Designing a nanobody against an Enterococcus methyltransferase

An arginine projects from a helix of the target, the methylated-DNA--protein-cysteine methyltransferase of Enterococcus, and forms a salt bridge with an aspartate of the starting nanobody.

Target sequence: MHLTVSQIQLNEEMYELGVTDQGAAYFGRLAEHAELALFFPYAEIHECSQTPERYAKPLKAYFAGEPVAFDFPFDFVGTPFQQTVWQALTEVPYGTTVSYSELAARIQRPSAVRAVANAVGRNPMMIIVPCHRVLGKNGRLTGYRGGLPIKRQLLQLEGIPYKE

Starting nanobody: EVQLVESGGGLVQPGGSLRLSCAASGSTISDGDLAWYRQAPGKGRELVAGIIGGDELVYADSVKGRFTISRDNAKNTLYLQMNSLRPEDTAVYYCAFLQLGYGEVPNYLYWGQGTLVTVSS

The predicted pose of the binder on its target:
């Protein structure tokens, strides 16, 4: 698998984007490719000096406070169940949230809440696939791939209320 | 707070063996993905071996057949058995824990301090 990787700075944090010939496949914090390597341990990495504008422009707009829907192609690399969960995540609108139970119900697997939560945690494209819009029951802040400080930042950016 | 403490590094001759350990505290290692990374002098950090999704073992091509990753959930400890060591295995080895993002977890990816492995005659 060939993964073209570029970096982009957003709100004082460096991120890296991984793209295949099918679309965006990875987005996460720049950590010497450590996180990327765990998600794509067999990928052949090709460095690119700049993130293409088709990806960079909507990401910058999102961090500027615009209610962006990321409509560029995705390449979901994972199990069929994971892809189903990640696809359902992309359908959670800007400024809204779901619980893990609601997400499980939306994919017609209401008894699979723990498996859904595991798939949410394995989301390869933080922010772009909006796992930060998944909260606990009663709007409680839950764990996040990038850590709670980033999750709070994203929720506040979107104007989403949450409980600590 | 999650902490990872590596041990077992040292100087070894080519063809020798070492066993690295990573003791975790502040979280249960069965709740996420586990990995060993290494960083050779002047190079970037690379994945060596991982336990993903609770039971899928992954290895870098350069270490397949020589290294074995394992864990002991009762001791909350990750291991790397390194056999048939070569000079190119010389690196600082890091333990990593990727905690899945459900529940009230404060961070997502945790690192140990690193333990130096030197393979030379």
């Amino acid at each position: 698998m060939h993964l073209t990787v570029s970096q982009i700075q957003l709100n004082e944090e460096m991120y890296e984007l991984g793209v295949t010939d099918q679309g965006a496949a990875y987005f996460g914090r720049l950590a010497e490719h450590a996180e990327l390597a765990l998600f794509f341990p067999y990928a052949e990495i090709h460095e690119c000096s700049q993130t293409p504008e088709r990806y960079a422009k909507p990401l910058k707009a999102y961090f500027a406070g615009e209610p962006v829907a990321f409509d560029f192609p995705f390449d979901f690399v994972g199990t069929p169940f994971q892809q189903t969960v990640w696809q359902a995540l992309t359908e959670v609108p800007y400024g809204t949230t779901v619980s893990y139970s609601e997400l499980a119900a939306r994919i017609q697997r209401p008894s699979a809440v723990r498996a859904v939560a595991n798939a949410v945690g394995r989301n390869p494209m933080m922010i772009i696939v909006p796992c930060h819009r998944v909260l606990g029951k009663n709007g409680r802040l839950t764990g996040y791939r990038g850590g709670l400080p980033i999750k709070r930042q994203l929720l506040q950016l979107e104007g989403i209320p949450y409980k600590e | 707070e999650v902490q990872l403490v590596e041990s077992g590094g040292g100087l070894v001759q080519p063809g020798g063996s070492l066993r690295l350990s990573c003791a975790a505290s502040g979280s249960t290692i069965s709740d996420g993905d586990l990995a060993w990374y290494r960083q050779a002098p002047g190079k970037g950090r690379e994945l060596v071996a991982g336990i993903i999704g609770g039971d899928e073992l992954v290895y870098a091509d350069s270490v397949k057949g020589r290294f074995t990753i394992s864990r002991d959930n009762a001791k909350n400890t990750l291991y790397l058995q390194m056999n048939s060591l070569r000079p190119e295995d010389t690196a600082v080895y890091y333990c990593a824990f990727l905690q899945l993002g459900y529940g009230e977890v404060p961070n997502y990816l945790y690192w140990g301090q690193g333990t130096l492995v030197t393979v030379s005659s």

That pair is target Arg122 and binder Asp33, numbered sequentially along each chain rather than by an antibody scheme. The binder also covers the target helix bearing Ala34 and Leu38, and its CDR3 loop reaches target Gly143. All structures and outcomes here are computed, and none has been confirmed by experiment. Replacements are always in the binder, and each mutant is made from, and compared with, the best design so far.

1. Q: Binder Ala35 grazes target Leu38, and binder Asn107 grazes target Gly147. What does Ala35Tyr + Asn107Thr do? A: Predicted binding is far weaker, so the starting design stays. The mutant has no reliable modelled placement. Tyrosine may be too bulky for the alanine's space, but no contacts can confirm this.

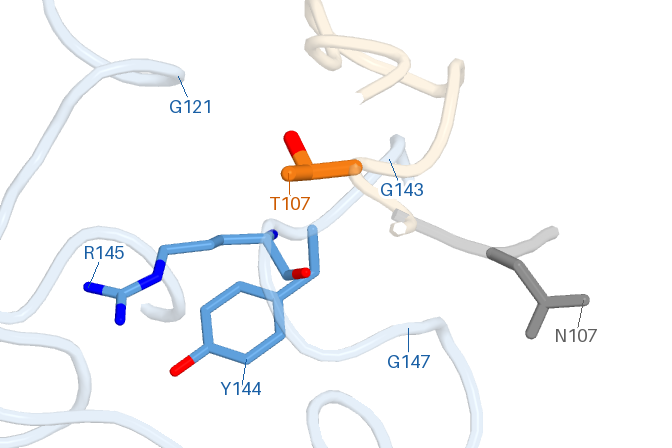
Asn107Thr laid onto the earlier pose near target Tyr144 and Gly147, with the old side chain gray, the new one orange and target residues blue. Dashes in these pictures mark polar contacts in a single prediction; a bond that most other predictions lack is treated as absent in the text.

2. Q: What follows from Leu57Glu + Tyr108Lys, where the leucine lightly touches target Tyr42 and the tyrosine skims target Arg145 and Gly147? A: The pair is predicted to be neutral and is not kept. Glu57 still brushes target Tyr42, and Lys108 target Arg145. Both side chains seem peripheral enough to accept a charge.

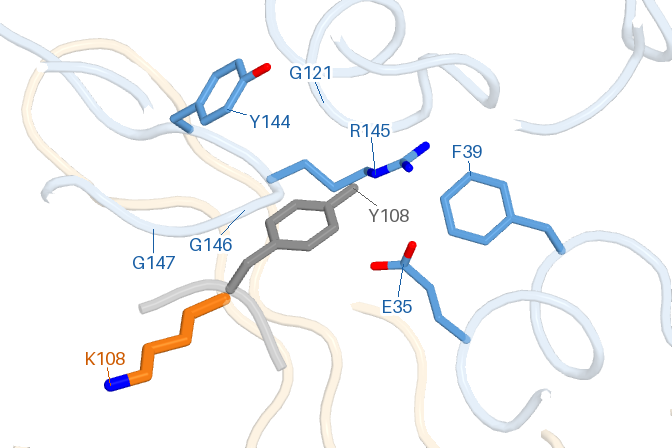
Tyr108Lys with target Glu35, Arg145 and Gly147.

3. Q: Binder Pro106 has no lasting contact, while Tyr108 skims that same target loop. How does Pro106Ala + Tyr108Ser fare? A: Predicted affinity holds about level, and the starting design remains. Ala106 grazes target Tyr144 and Leu148, and Ser108 has no stable partner. Apparently only marginal contacts are exchanged.

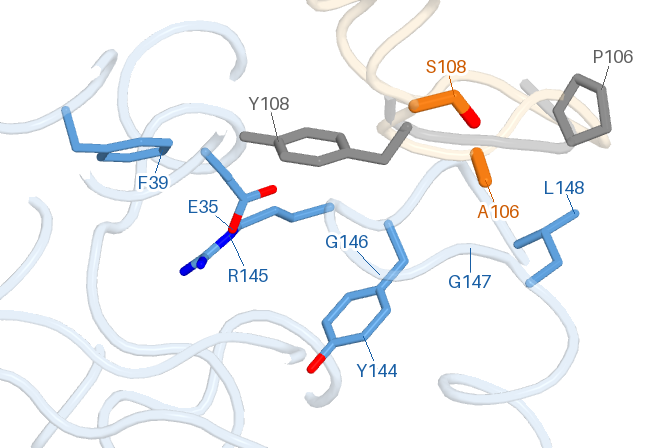
Pro106Ala + Tyr108Ser with the target stretch from Tyr144 to Leu148.

4. Q: Neither Gly53 in CDR2 nor Pro106 steadily touches the target. What happens with Gly53Asn + Pro106Asp? A: Predicted affinity rises sharply, making this the best design so far. Asn53 hydrogen-bonds to target Arg122, and Asp106 rests against target Leu148. An amide offers arginine a partner that glycine lacks, and an acid may suit this arginine-rich site, so either replacement could be responsible.

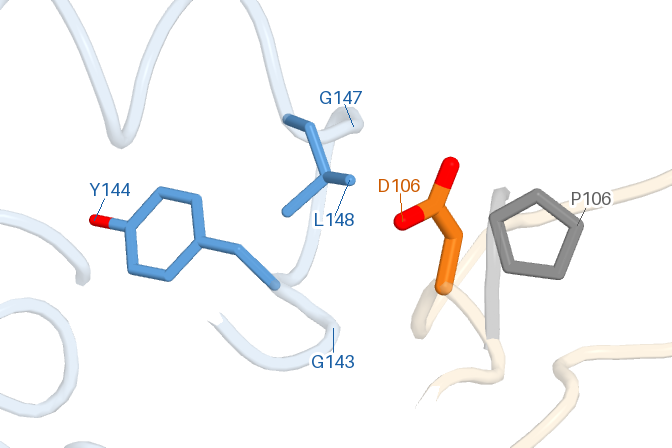
Pro106Asp near target Tyr144 and Leu148, with the old binder laid onto the new pose.

5. Q: Binder Tyr108 now lies against target Gly146, and binder Leu109 against target Glu35. What about Tyr108Glu + Leu109Ser? A: It is predicted to be strongly deleterious and is dropped. No dependable pose emerges. Since position 108 has tolerated other residues, losing the leucine's packing is the likelier cause, although the new glutamate might also repel target Glu35.

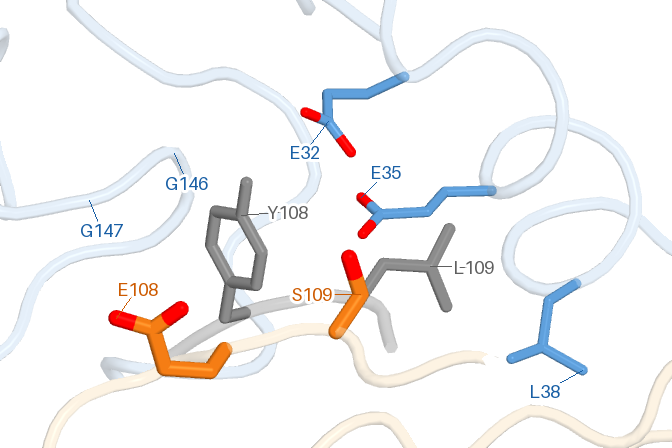
Tyr108Glu + Leu109Ser with target Glu32, Glu35 and Gly146.

6. Q: Tyr102Lys + Tyr108Val replaces one ring that contacts target Tyr100 and Ala117, and another that contacts target Gly146. What results? A: Predicted binding is much weaker, and neither replacement is kept. The complex cannot be modelled with confidence. One possibility is that lysine brings positive charge too near target Arg114, which Tyr102 touches in the starting design.

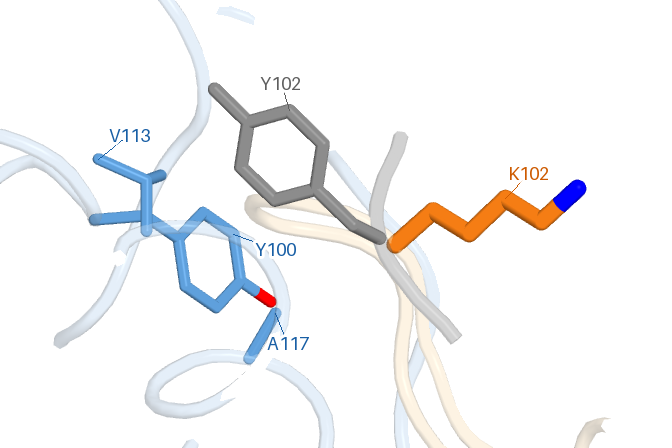
Tyr102Lys laid onto the earlier pose, with target Tyr100, Val113 and Ala117.

7. Q: Binder Gln99 has no steady partner, and Tyr102 still meets target Tyr100 and Ala117. What does Gln99Asn + Tyr102Gly do? A: It is predicted to strengthen binding, and both replacements carry forward. Neither new residue holds a target contact, so contacts do not explain the gain. The ring is dispensable here, and glycine may let CDR3 bend more comfortably.

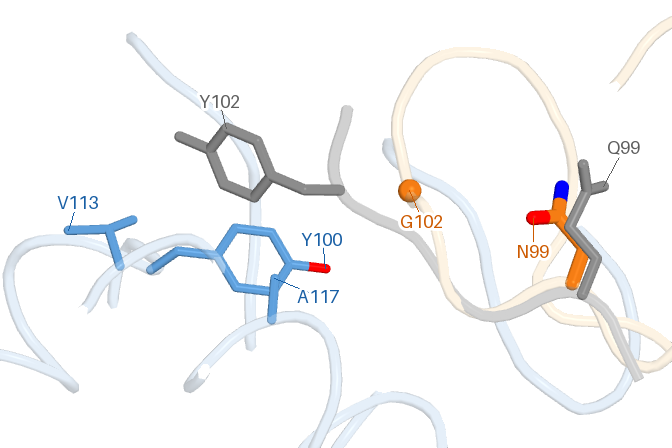
Gln99Asn + Tyr102Gly with target Tyr100, Val113 and Ala117.

8. Q: Binder Val58 sits against target Pro41 and Tyr42, while binder Asn107 skirts the target loop from Tyr144 to Gly147. How does Val58Gly + Asn107Trp compare? A: Predicted affinity falls steeply, and the mutant is discarded. Gly58 only grazes the valine's partners, and Trp107 finds no lasting contact. New packing of binder Ile52 on target Pro41 and a backbone hydrogen bond from binder Leu57 to target Tyr42 do not compensate. Lost hydrophobic cover, an oversized tryptophan or both may be to blame.

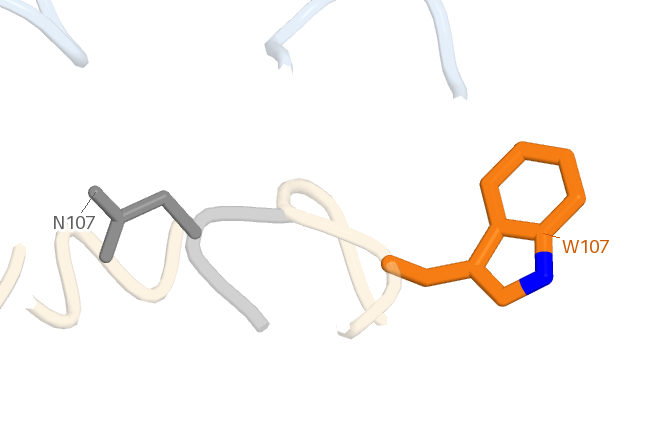
Asn107Trp, with the old binder laid onto the new pose and no target residue near enough to draw.

9. Q: Binder Asp33 makes the salt bridge to target Arg122, and binder Leu100 covers target Asn118, Gly121 and Arg122. What comes of Asp33Ile + Leu100His? A: The pair is predicted to weaken binding greatly and is left behind. The pose shifts, with Ile33 against target Leu38 and His100 retaining only target Asn118. Losing the salt bridge is a plausible cause, though the reduced packing at position 100 may contribute.

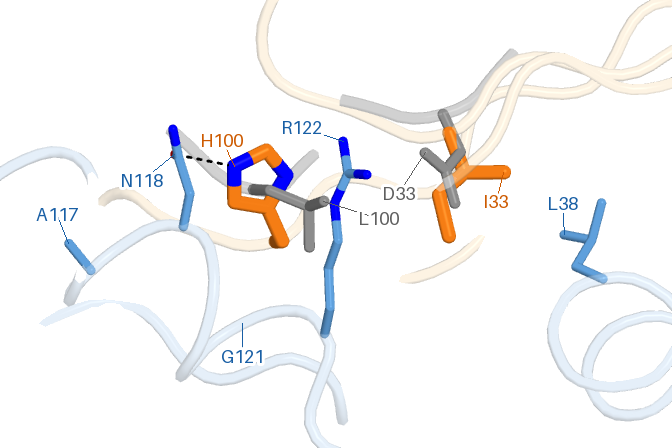
Asp33Ile + Leu100His with target Leu38, Asn118 and Arg122.

10. Q: Binder Gly103 shares a backbone hydrogen bond with target Gly143, and binder Asp106 lightly touches target Gly143, Tyr144, Gly147 and Leu148. What about Gly103Tyr + Asp106Glu? A: Predicted binding is far weaker, so the best design so far stands. Tyr103 keeps the bond and meets target Tyr100, Val113 and Ala117, while Glu106 lies against target Leu148. However, binder Ile52 loses target Leu38. Added bulk in CDR3 may disturb the fit elsewhere.

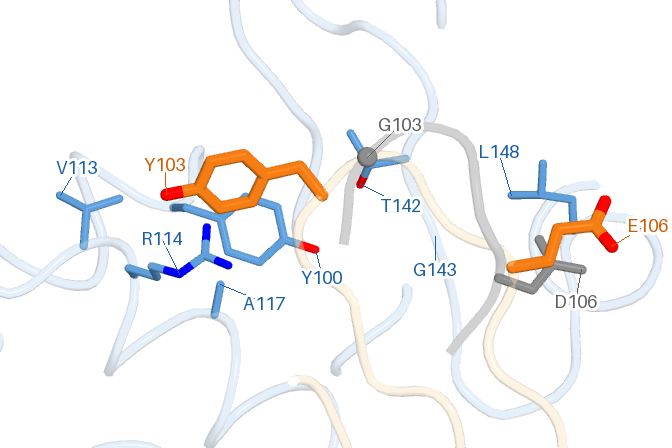
Gly103Tyr + Asp106Glu with target Tyr100, Ala117, Gly143 and Leu148.

11. Q: Binder Asn53 now hydrogen-bonds to target Gln82, and Leu100 still covers target Asn118, Gly121 and Arg122. How does Asn53Phe + Leu100Tyr fare? A: Predicted affinity falls, and the pair is not adopted. Phe53 presses on target Gln82 and Arg122, while binder Tyr100 contacts target Gly121 and hydrogen-bonds to Arg122. Phenylalanine cannot reproduce the amide's hydrogen bond, which may matter among such polar neighbours.

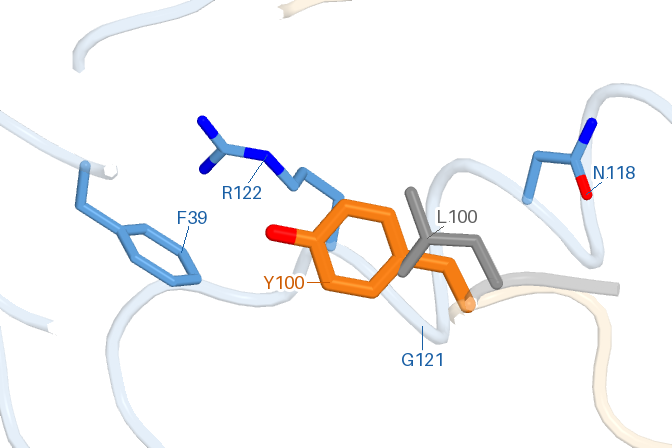
Leu100Tyr with target Phe39, Asn118, Gly121 and Arg122.

12. Q: Leu100Tyr + Asn107Ser replaces the same leucine, along with the asparagine skirting target Tyr144 to Gly147. What is the result? A: Predicted binding is stronger, giving a new best design so far. Binder Tyr100 lies on target Asn118 and Arg122, and Ser107 grazes target Arg145 and Gly146. Binder Asp33 and Leu109 gain packing on target Leu38 and Ala34, respectively. A ring may suit arginine's flat charged group, and its presence in both mutants points to Phe53 as the previous liability.

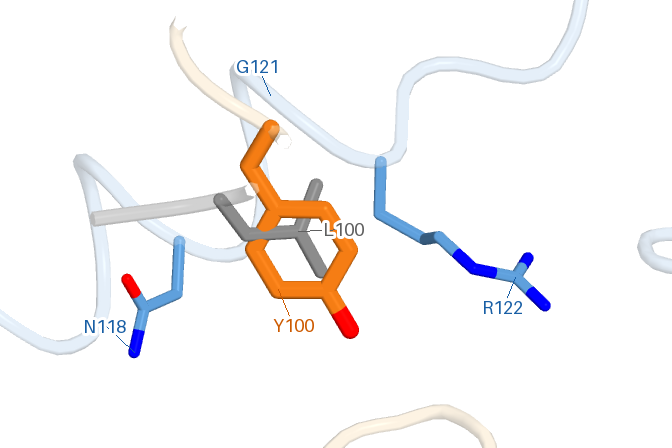
Leu100Tyr with target Asn118, Gly121 and Arg122.

13. Q: Binder Gly102 has no steady contact, and Ser107 just reaches target Arg145 and Gly146. What does restoring the originals with Gly102Tyr + Ser107Asn do? A: It is predicted to be neutral, so glycine and serine stay. Tyr102 regains target Tyr100 and Ala117, and Asn107 packs and hydrogen-bonds along target Tyr144 and Arg145, while binder Leu47 loses target Pro41. The gains may be offset, but contacts alone do not explain the tie.

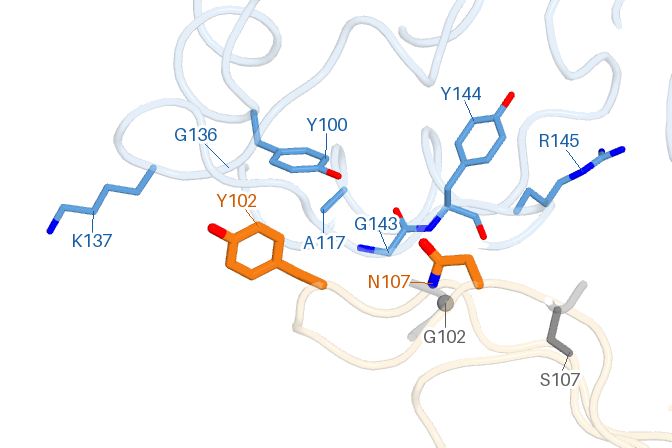
Gly102Tyr + Ser107Asn near target Tyr100, Ala117, Tyr144 and Arg145, with the old binder laid onto the new pose.

14. Q: Binder Leu98 nestles against target Leu38 and Phe39, and Tyr108 now grazes target Arg29. What happens with Leu98Arg + Tyr108Ser? A: The mutant is predicted to be deleterious and is set aside. Arg98 contacts target Glu35 and Phe39 and hydrogen-bonds to the target's Gly121 backbone, but leaves Leu38 and sits close to Arg122. Ser108 skims target Tyr144 to Gly147. Repulsion between the arginines and lost hydrophobic contact probably outweigh new packing by binder Asp106 and Ser107.

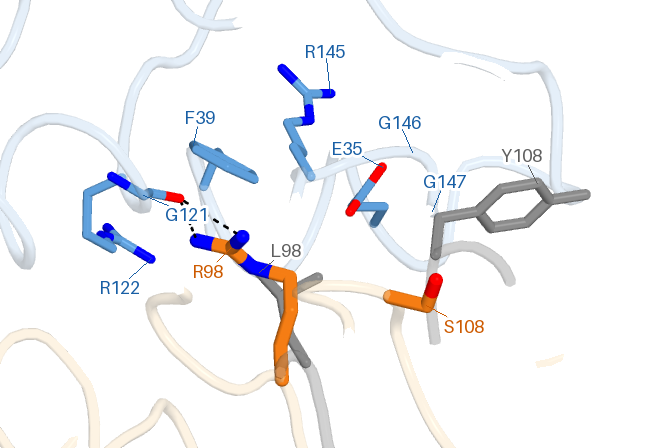
Leu98Arg + Tyr108Ser with target Glu35, Phe39, Gly121 and Arg122.

15. Q: With Leu98 again on target Leu38 and Phe39, and Tyr108 near target Arg29, what does Leu98Phe + Tyr108Lys do? A: Predicted affinity rises, and both replacements are kept. Phe98 spans target Glu35, Leu38, Phe39 and Arg122, while Lys108 has no stable partner. The backbones of binder Leu57, Gly102 and Gly103 gain hydrogen bonds to target Tyr42, Asn118 and Thr142, respectively, though binder Leu47 loses target Pro41. The larger, uncharged ring probably fills this hollow better, but it is never tested alone.

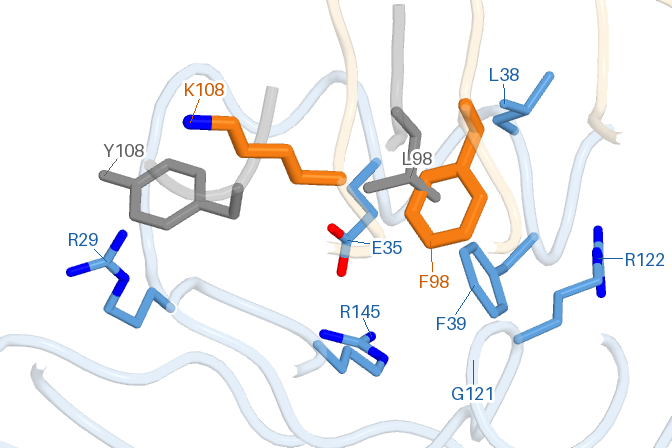
Leu98Phe + Tyr108Lys with target Glu35, Leu38, Phe39 and Arg122.

Mutant 15 is the best design overall, with a confidently modelled interface and far stronger predicted binding than the start. It carries Gly53Asn + Leu98Phe + Gln99Asn + Leu100Tyr + Tyr102Gly + Pro106Asp + Asn107Ser + Tyr108Lys.

Final nanobody: EVQLVESGGGLVQPGGSLRLSCAASGSTISDGDLAWYRQAPGKGRELVAGIINGDELVYADSVKGRFTISRDNAKNTLYLQMNSLRPEDTAVYYCAFFNYGGGEVDSKLYWGQGTLVTVSS

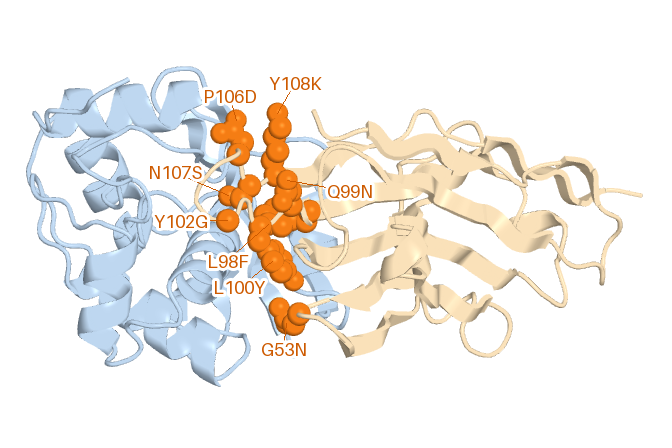
The whole final complex, with the target pale blue, the binder pale orange and side chains that differ from the start as orange spheres.

The predictions favor a binder that surrounds target Arg122 with complementary chemistry: an acid at position 33, a hydrogen-bonding amide at 53, and aromatic rings at 98 and 100. They also favor hydrophobic cover over target Ala34 to Tyr42, supplied by binder Tyr37, Leu47, Ile52, Val58, Phe98, Leu109 and Trp111. Along target Thr142 to Gly147, the binder's compact Gly103, Asp106 and Ser107 provide hydrogen bonds. Binder position 108 accepts several side chains, and 102 needs no ring.

The features to avoid are inferred from paired replacements. In the binder, they are positive charge at 98 or 102, hydrophobic residues at 33 or 53, bulky rings at 35, 103 or 107, and very small residues at 58 or 109.